User: How can a nanobody grip a surface that mixes greasy side chains with charges and exposed backbone? The target is an Fe2OG dioxygenase domain-containing protein from Miridae.

Target sequence: MRYEALSDLYYLPNFITENEENFIFDKVNSAPKPKWVQLLNRRLQNWGGNPTKNGMILEPIPTWLQIFMDRIDQLDAFNDGQIKTNHVLVNEYLPGQGIMPHEDGPMFYPTIATISCGSGTVLKFERKPIQDCDTEDANDLPQNVSLYLERRSLVLVKGHLYRNYLHSIEELKSDRISTEICNLSSLDYQDGDRIDRDTRLSLTIRHALKVCKLKLRLGR

Starting nanobody: QVQLVESGGGLVQPGGSLRLSCAASGSTVSDFNMGWYRQAPGEQRESVASMARVGYTRYADSVKGRFTISRDNAKNTVALQMNSLKPEDTAVYYCHAEDFGGLIESDYWGQGTQVTVSS

The two are predicted to dock like this:
């Protein structure tokens, strides 16, 4: 099915191998305890720097993670390849966990690249209330978009899907595949299938627009 | 800087009602995803109800139809109306605010208010 808004949505199944998936789990789970931040419905790790209100304070990205960022950079998805990714948010979702409708906001270049590991999930987009930013195409946009993210897949979310939609993951222990799943033709699943969730790691790879090359002036 | 203060807890008989209130200071409740969580002794903290910044609400299955989350932007508060209370609703209830898309992905918790449902 063709949607005008879906020109900003790319889904690549099997973007990483099973061995790479296991490697990512190993490296993420080997992180020092202080690298983890426990939020209500997930825990996360920030790589590439610490975001602040004055920009991201750059930190070196470990070699194991840079490999995947370089692979994303080779897709030229960030300003036609003129921008290199510099930030990775690792999220861990257990079955029944999710994330409420939100936007990633203006500190990032408006492209999100997300690698999914360990489990699938449904990523939902809902159109934002009337906004004065980049509303030119809003009248032709679908109100709701649902995408099934398989393990080992890549999703790219660009342009008006980034700017004009809130995205979320429902707090479910299983997902039902339906004809409303916009990438159904790219899946190994069929309408009516029910898929139990397991522990999901996601690597959300972005470009922070404003960076600080030095630590905060108030101290180390 | 952001502070959340719960009120309205107490002792109530089964079948009764309570209204919890969460007053925010240091920021505006409409800038956050707001929620109510509860923790009974010896158990993990669990989601009860939540409201996204844009007003989208979610409820735990165990409280659907009995509890209602609401937001009053003028008073800078979030409330939880709890009806048809059961002994299993006994817990400390916490107000929660979560910041997205900003400088730091972080959350804030109130100190909690005890709700006891007992005959």
């Amino acid at each position: 099915m063709r949607y005008e808004a879906l020109s900003d949505l790319y889904y690549l199944p099997n973007f990483i191998t099973e061995n790479e998936e296991n490697f990512i789990f190993d490296k993420v789970n080997s992180a020092p305890k202080p690298k983890w931040v426990q939020l209500l419905n997930r825990r996360l790790q920030n790589w590439g720097g610490n975001p602040t209100k004055n920009g991201m304070i750059l930190e070196p990205i470990p070699t194991w993670l840079q490999i995947f960022m370089d692979r994303i950079d080779q897709l030229d998805a960030f300003n036609d390849g003129q921008i290199k990714t510099n930030h990775v948010l690792v999220n861990e979702y257990l079955p029944g966990q999710g994330i409420m409708p939100h936007e990633d906001g203006p500190m990032f270049y408006p492209t999100i690249a997300t690698i999914s590991c360990g489990s699938g999930t449904v990523l939902k987009f809902e159109r934002k209330p009337i906004q004065d930013c980049d509303t030119e195409d809003a009248n032709d946009l679908p109100q709701n978009v649902s995408l099934y993210l398989e393990r080992r897949s890549l999703v790219l979310v660009k342009g008006h899907l980034y700017r004009n939609y809130l995205h979320s993951i429902e707090e479910l222990k299983s997902d039902r595949i339906s004809t409303e799943i916009c990438n159904l033709s790219s899946l190994d699943y069929q309408d009516g299938d029910r898929i139990d969730r397991d522990t999901r790691l996601s690597l959300t790879i972005r470009h922070a627009l404003k960076v600080c090359k030095l630590k905060l002036r108030l101290g180390r | 800087q952001v502070q959340l203060v719960e009120s309205g807890g107490g002792l109530v008989q089964p079948g009764g009602s309570l209204r919890l209130s969460c007053a925010a200071s240091g920021s505006t409740v409409s800038d956050f995803n707001m929620g109510w969580y509860r923790q009974a002794p010896g158990e993990q903290r669990e989601s009860v109800a939540s409201m996204a910044r844009v007003g989208y609400t979610r409820y735990a299955d165990s409280v659907k139809g009995r509890f209602t989350i609401s937001r009053d932007n003028a008073k800078n508060t979030v409330a939880l109306q709890m009806n048809s209370l059961k002994p299993e609703d006994t817990a400390v209830y916490y107000c929660h605010a979560e910041d997205f898309g900003g400088l730091i992905e972080s959350d804030y918790w109130g100190q909690g208010t005890q709700v006891t449902v007992s005959s």

Advisor: It has to bury nonpolar surface while finding partners for the polar groups it takes away from water. All structures here are computed rather than measured, as is every judgment that a mutation strengthens, weakens or maintains binding. Each variant is compared with the parent, the best design so far. Numbering runs sequentially along each chain, without an antibody scheme.

User: What does N to K at position 33, in the binder's CDR1, do?

Advisor: Predicted binding is weaker. Lysine replaces a short neutral amide with a long, positively charged side chain, but neither design has a reliable placement on the target, so contacts cannot explain the loss.

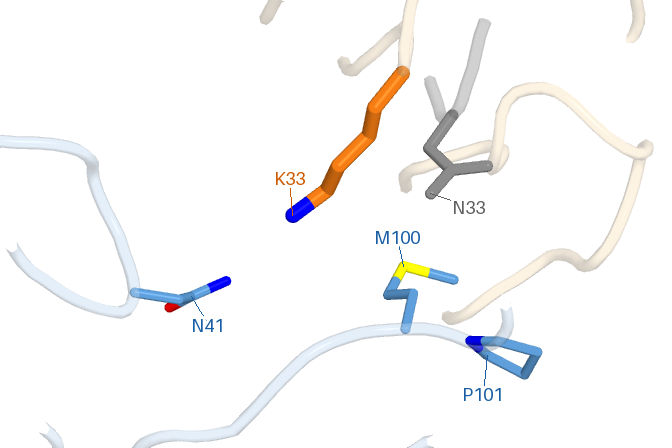
N to K at position 33 with target N41, M100 and P101, showing the old side chain in gray, the new one in orange and target residues in blue. The close-ups each come from a single predicted structure, whose polar contacts are dashed; some don't hold up in repeat predictions, and the text doesn't count them.

User: What about R to Y at position 53 in CDR2, with S to K at position 106 in CDR3?

Advisor: The pair underperforms in silico and is dropped. One loop loses a positive charge and another gains one. The binding geometry is uncertain, and the two effects cannot be separated.

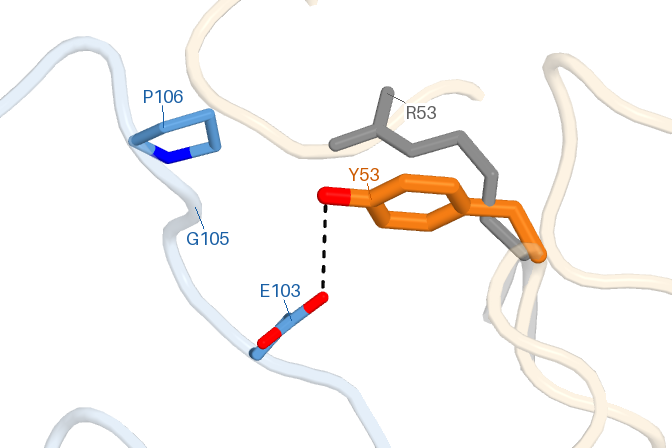
R to Y at position 53 with target E103, G105 and P106, the old binder laid onto the new pose.

User: And M to V at position 51, in CDR2?

Advisor: This variant is predicted to bind more weakly. Valine is shorter and more rigid than methionine, which might alter the loop's support, though no dependable complex is available to show it.

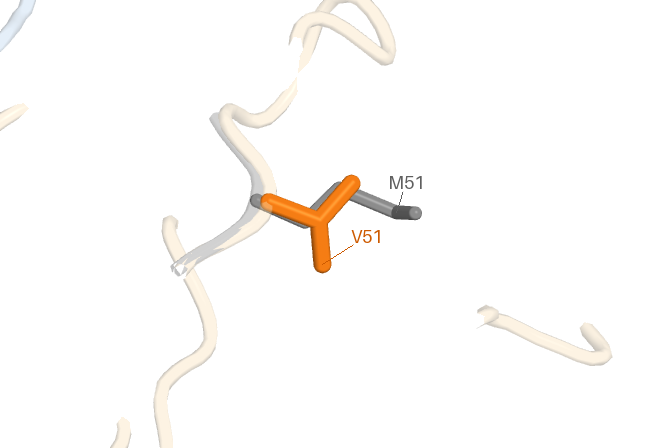
M to V at position 51, with no target residue close enough to be drawn.

User: How does L to V at position 103, in CDR3, fare?

Advisor: It is expected to reduce affinity. The side chain stays hydrophobic but loses a carbon and branches nearer the backbone. Reach or shape may matter here, although the contacts are unresolved.

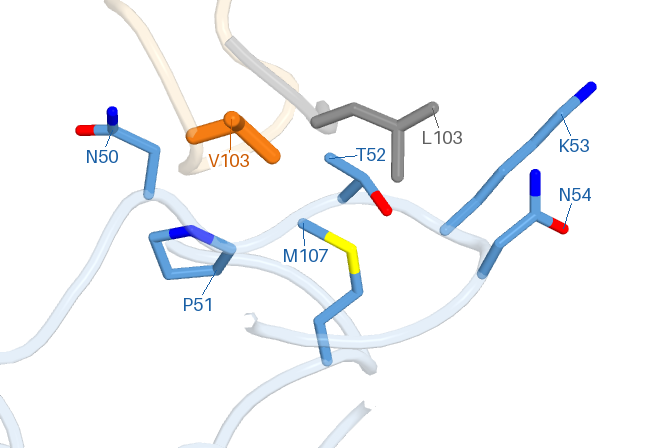
L to V at position 103 with target N50, P51, T52, K53, N54 and M107.

User: What happens with S to T at position 50, in CDR2?

Advisor: The mutation is predicted to destabilize the complex. Threonine keeps the hydroxyl and adds a methyl group. Without a settled pose, the reason for the cost is unknown.

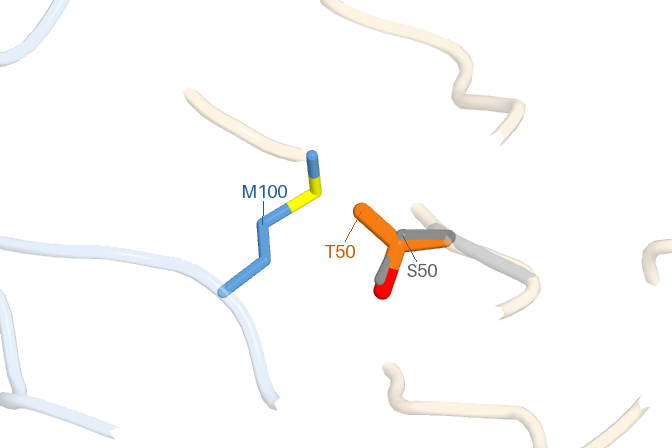
S to T at position 50 with target M100, the old binder laid onto the new pose.

User: And H to W at position 96, in CDR3?

Advisor: Predicted binding is about the same. The larger aromatic ring leaves the nanobody's placement uncertain, and the starting sequence remains the parent.

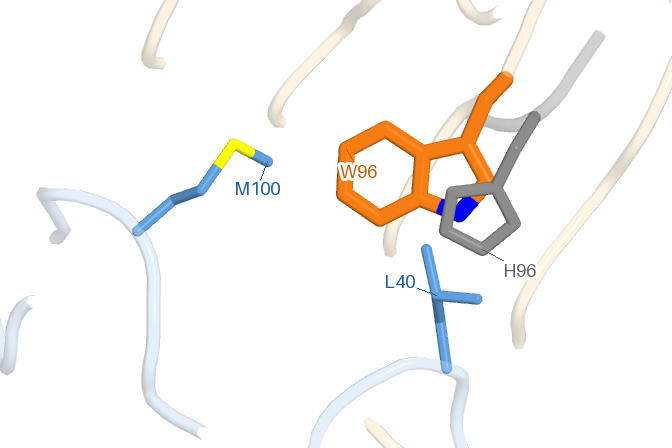
H to W at position 96 with target L40 and M100.

User: What does V to L at position 54, in CDR2, give?

Advisor: It underperforms in silico, so valine stays. Leucine adds nonpolar bulk, but neither design docks convincingly enough to reveal why that is unfavorable.

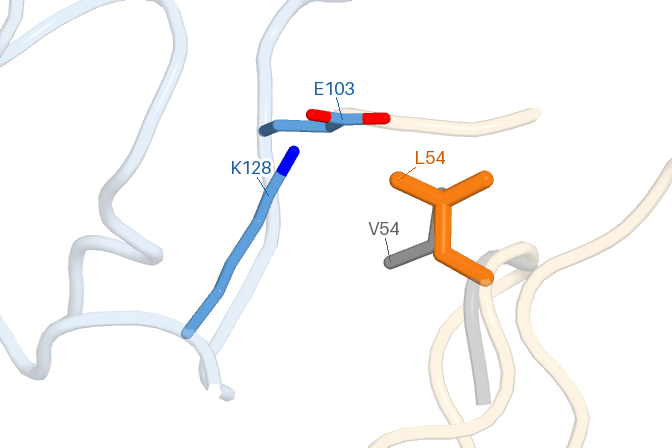
V to L at position 54 with target E103 and K128, the old binder laid onto the new pose.

User: How about G to M at position 101, in CDR3?

Advisor: Predicted binding is far stronger, and this variant becomes the parent. Where the glycine design has no clear pose, this one does, with binder M101 resting against target G105 and P106. Methionine's flexible, nonpolar chain plausibly suits the proline ring and the backbone exposed at the target's glycine. Replacing the binder's glycine may also restrain CDR3, lowering the cost of ordering it.

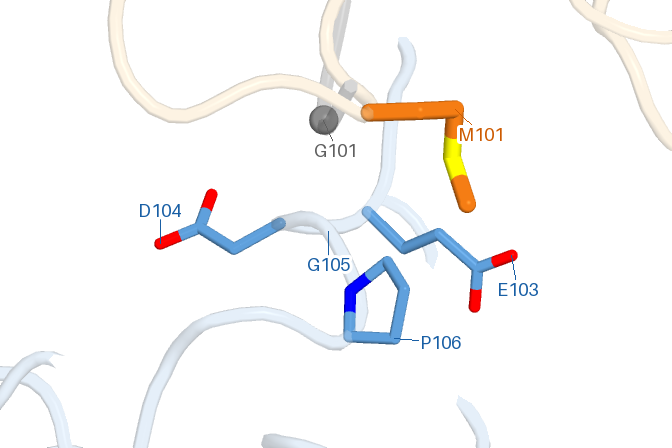
G to M at position 101 with target E103, D104, G105 and P106.

User: On that parent, what about R to T at position 58 in CDR2, with D to Y at position 107 in CDR3?

Advisor: The variant is predicted to bind much more weakly and is discarded. In the parent, binder R58 lies against target P101, while binder D107 touches target L39 and hydrogen bonds to the backbone of L40. With one side chain shortened and the other enlarged, the pose becomes unreliable. Either mutation could be responsible.

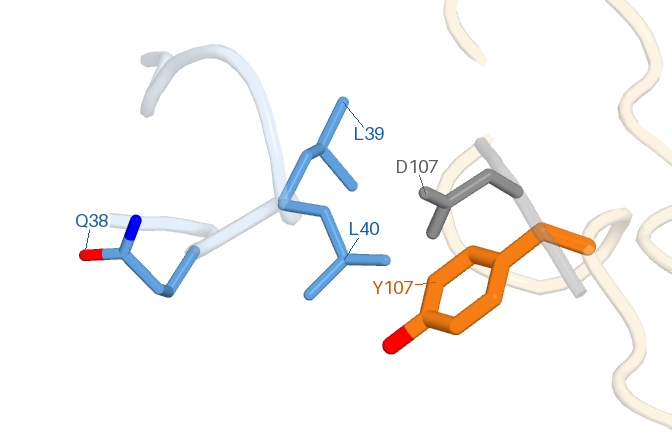
D to Y at position 107 with target Q38, L39 and L40.

User: And F to Y at position 100, in CDR3?

Advisor: This is expected to reduce affinity sharply. Binder F100 nestles against target I99 and H102, and its backbone hydrogen bonds to that of target G105. With tyrosine, no trustworthy pose remains. The only addition is a hydroxyl, which suggests that the ring's surroundings lack either room or a partner for it.

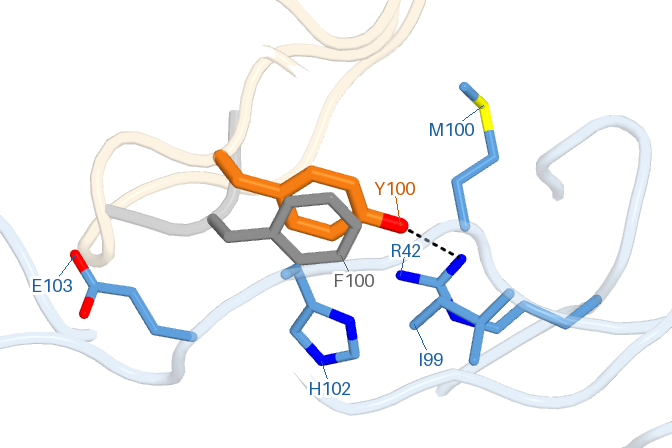
F to Y at position 100 with target R42, I99, M100, H102 and E103.

User: What comes of L to F at position 103 together with D to L at position 107?

Advisor: Predicted binding is far weaker. The parent's L103 fits against target P51, M56 and F108, and its D107 bonds to the backbone of target L40, whereas the variant has no definite placement. Phenylalanine may be too bulky, and a leucine side chain cannot hydrogen bond, but this pair isolates neither effect.

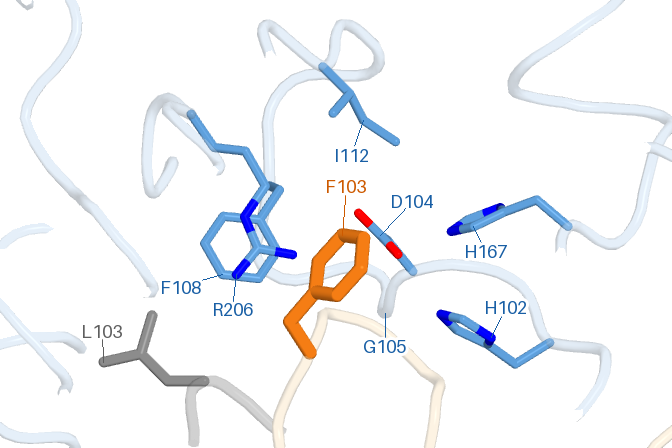
L to F at position 103 with target H102, D104, G105, F108, I112, H167 and R206, the variant laid onto the parent's pose.

User: What about L to K at position 103 alone?

Advisor: It is predicted to destabilize the complex greatly. Leucine's neighbors, target P51, M56 and F108, form a nonpolar patch where burying a charge would probably be costly, and the lysine variant finds no convincing pose. Together with the earlier valine result, this suggests a preference for both leucine's greasiness and its shape.

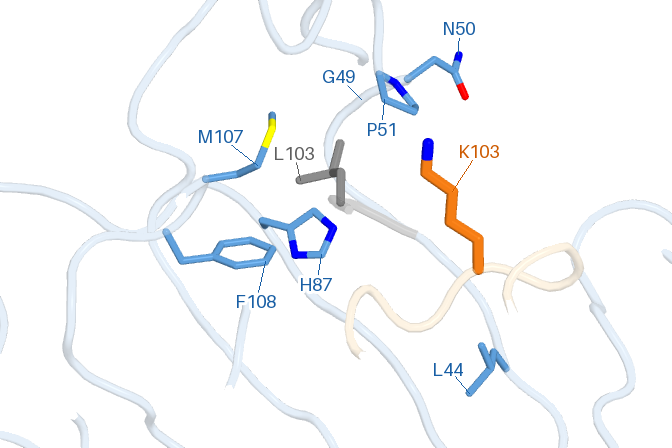
L to K at position 103 with target L44, G49, N50, P51, H87, M107 and F108, the variant laid onto the parent's pose.

User: And D to N at position 107 alone?

Advisor: It underperforms badly in silico, so the parent keeps aspartate. Binder D107 sits by target L39 and bonds to the L40 backbone, but with asparagine the docking is uncertain. The two are nearly the same size, so the carboxylate seems to matter, perhaps as a stronger hydrogen bond acceptor. Tyrosine and leucine lack it too.

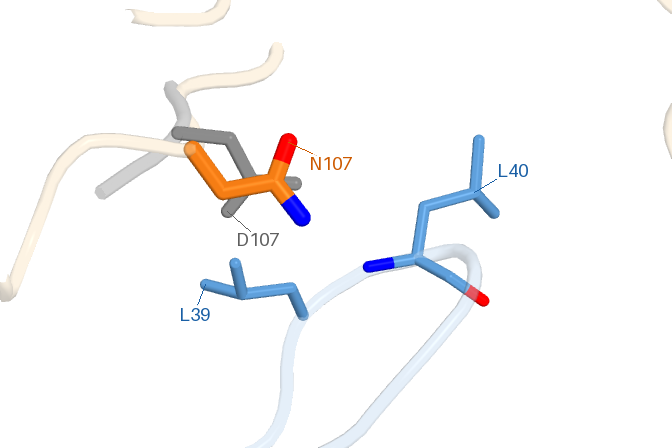
D to N at position 107 with target L39 and L40, the variant laid onto the parent's pose.

User: How does R to Y at position 58 fare?

Advisor: The variant is predicted to bind much more tightly and becomes the parent. Like arginine, binder Y58 lies against target P101, but it adds a hydrogen bond to target E126. Binder V54 also gains contact with target P129. Tyrosine probably suits this spot by offering a flat ring to the proline and a hydroxyl to the glutamate.

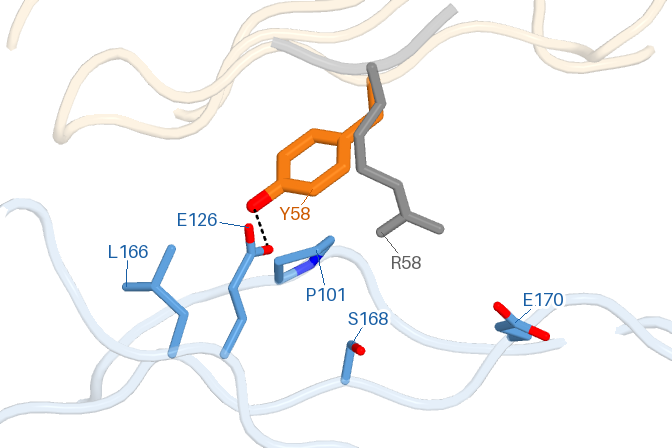
R to Y at position 58 with target P101, E126, L166, S168 and E170.

User: What about Y to G at position 58?

Advisor: Predicted binding is much weaker, and tyrosine is retained. Glycine gives up the contacts with target P101 and E126 and makes no lasting ones of its own. Binder Y56 also loses its hydrogen bond to the backbone of target R127, so Y58 may help seat the surrounding loop. A new contact between binder S50 and target M100 does not compensate.

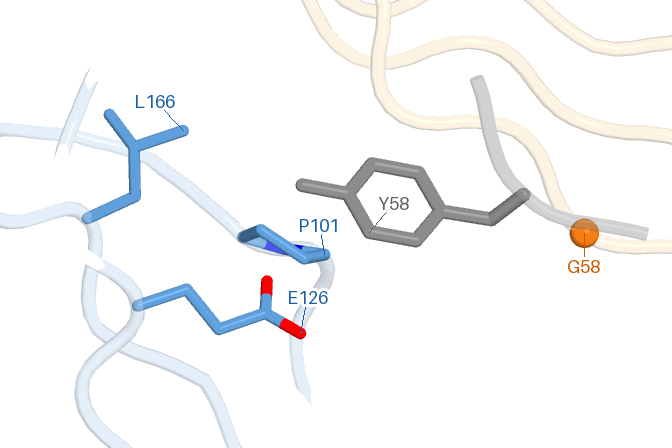
Y to G at position 58 with target P101, E126 and L166.

User: And F to D at position 100, with I to L at position 104, both in CDR3?

Advisor: Together they are expected to reduce affinity greatly. In this parent, binder F100 contacts target I99, M100 and H102, and binder I104 meets target N46 and P51. The variant cannot be placed reliably. Putting a charge among largely nonpolar neighbors is a plausible cause, but the altered branching at position 104 may contribute.

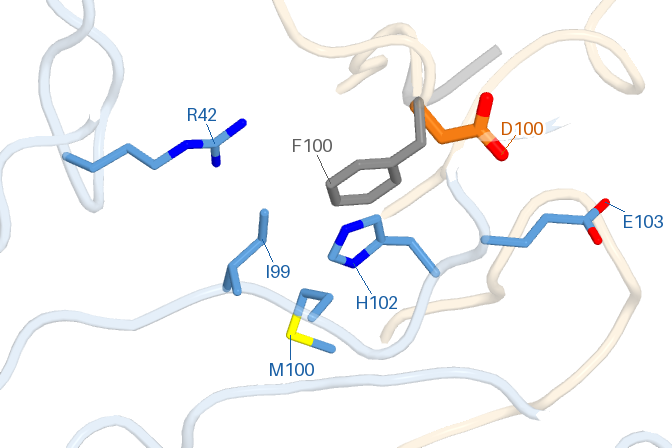
F to D at position 100 with target R42, I99, M100, H102 and E103.

User: What do N to A at position 33 and M to T at position 34 do in CDR1?

Advisor: They are predicted to stabilize the complex, and both pass into the new parent. Binder A33 keeps asparagine's contact with target M100 but gives up its hydrogen bond to the backbone of target P101. Position 34 only grazes target M100 before and after, while binder H96 gains contact with target L40. A small residue at 33 may let the surfaces settle together, consistent with lysine's earlier result, but neither mutation can be credited alone.

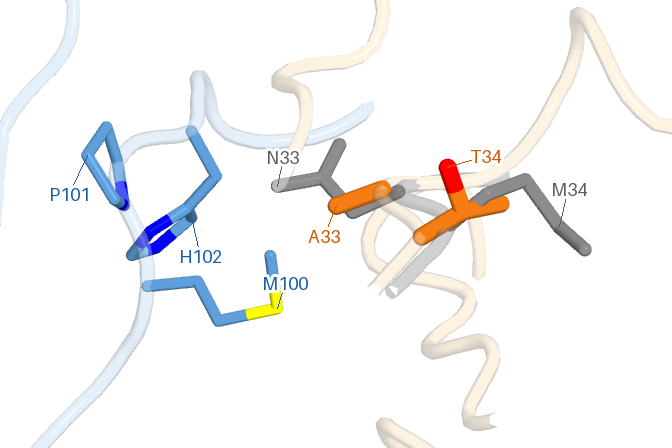
N to A at position 33 and M to T at position 34, with target M100, P101 and H102.

User: And S to M at position 106?

Advisor: Predicted affinity is essentially unchanged, so serine stays. Either side chain merely brushes target L39, and methionine apparently finds little extra surface to bury.

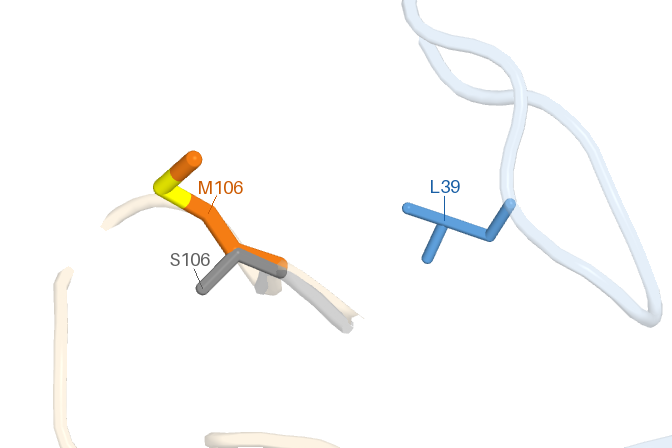
S to M at position 106 with target L39.

User: Which design comes out best overall?

Advisor: It carries G to M at position 101, R to Y at position 58, N to A at position 33 and M to T at position 34. Its predicted binding is far stronger than the starting design's, with a confidently modelled interface.

Final sequence: QVQLVESGGGLVQPGGSLRLSCAASGSTVSDFATGWYRQAPGEQRESVASMARVGYTYYADSVKGRFTISRDNAKNTVALQMNSLKPEDTAVYYCHAEDFMGLIESDYWGQGTQVTVSS

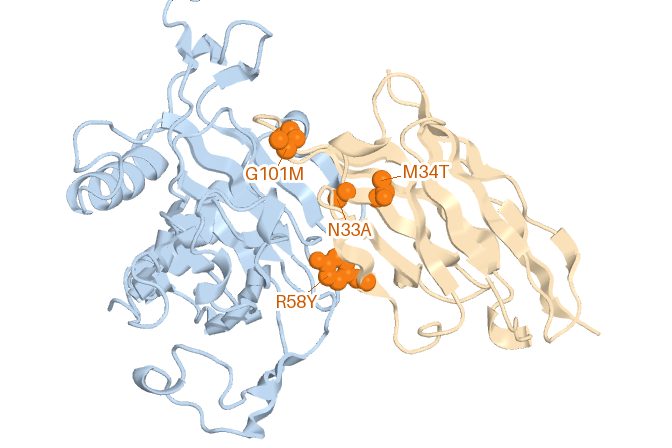
The whole final complex, with the target pale blue, the binder pale orange and side chains that differ from the start as orange spheres.

User: What does this target want from a binder?

Advisor: The predictions favor a hydrophobic stretch in CDR3: phenylalanine at 100 against target I99, M100 and H102, methionine at 101 over target G105 and P106, and leucine at 103 against target P51, M56 and F108. They also favor two polar anchors: aspartate at 107 for the backbone of target L40, and tyrosine at 58 for target P101 and E126. Alanine at 33 and threonine at 34 are favored as a pair.

Other modelled contacts are not tested individually. Binder Y56 lies along target E126 to P129, binder I104 meets target N46 and P51, and the binder's framework residues Y37, R45 and W109 gather around target L40. Salt bridges join binder R53 to target E103, and binder E98 and E105 to target R42, although E105 also sits near the like charge of target D104.

The predictions argue against adding a hydroxyl at binder position 100, shortening or charging 103, removing the carboxylate at 107 or stripping the side chain from 58, while extra bulk at 96 or 106 brings no clear gain. They favor closely fitted nonpolar contacts flanked by well-placed hydrogen bonds, where even a conservative substitution can be costly.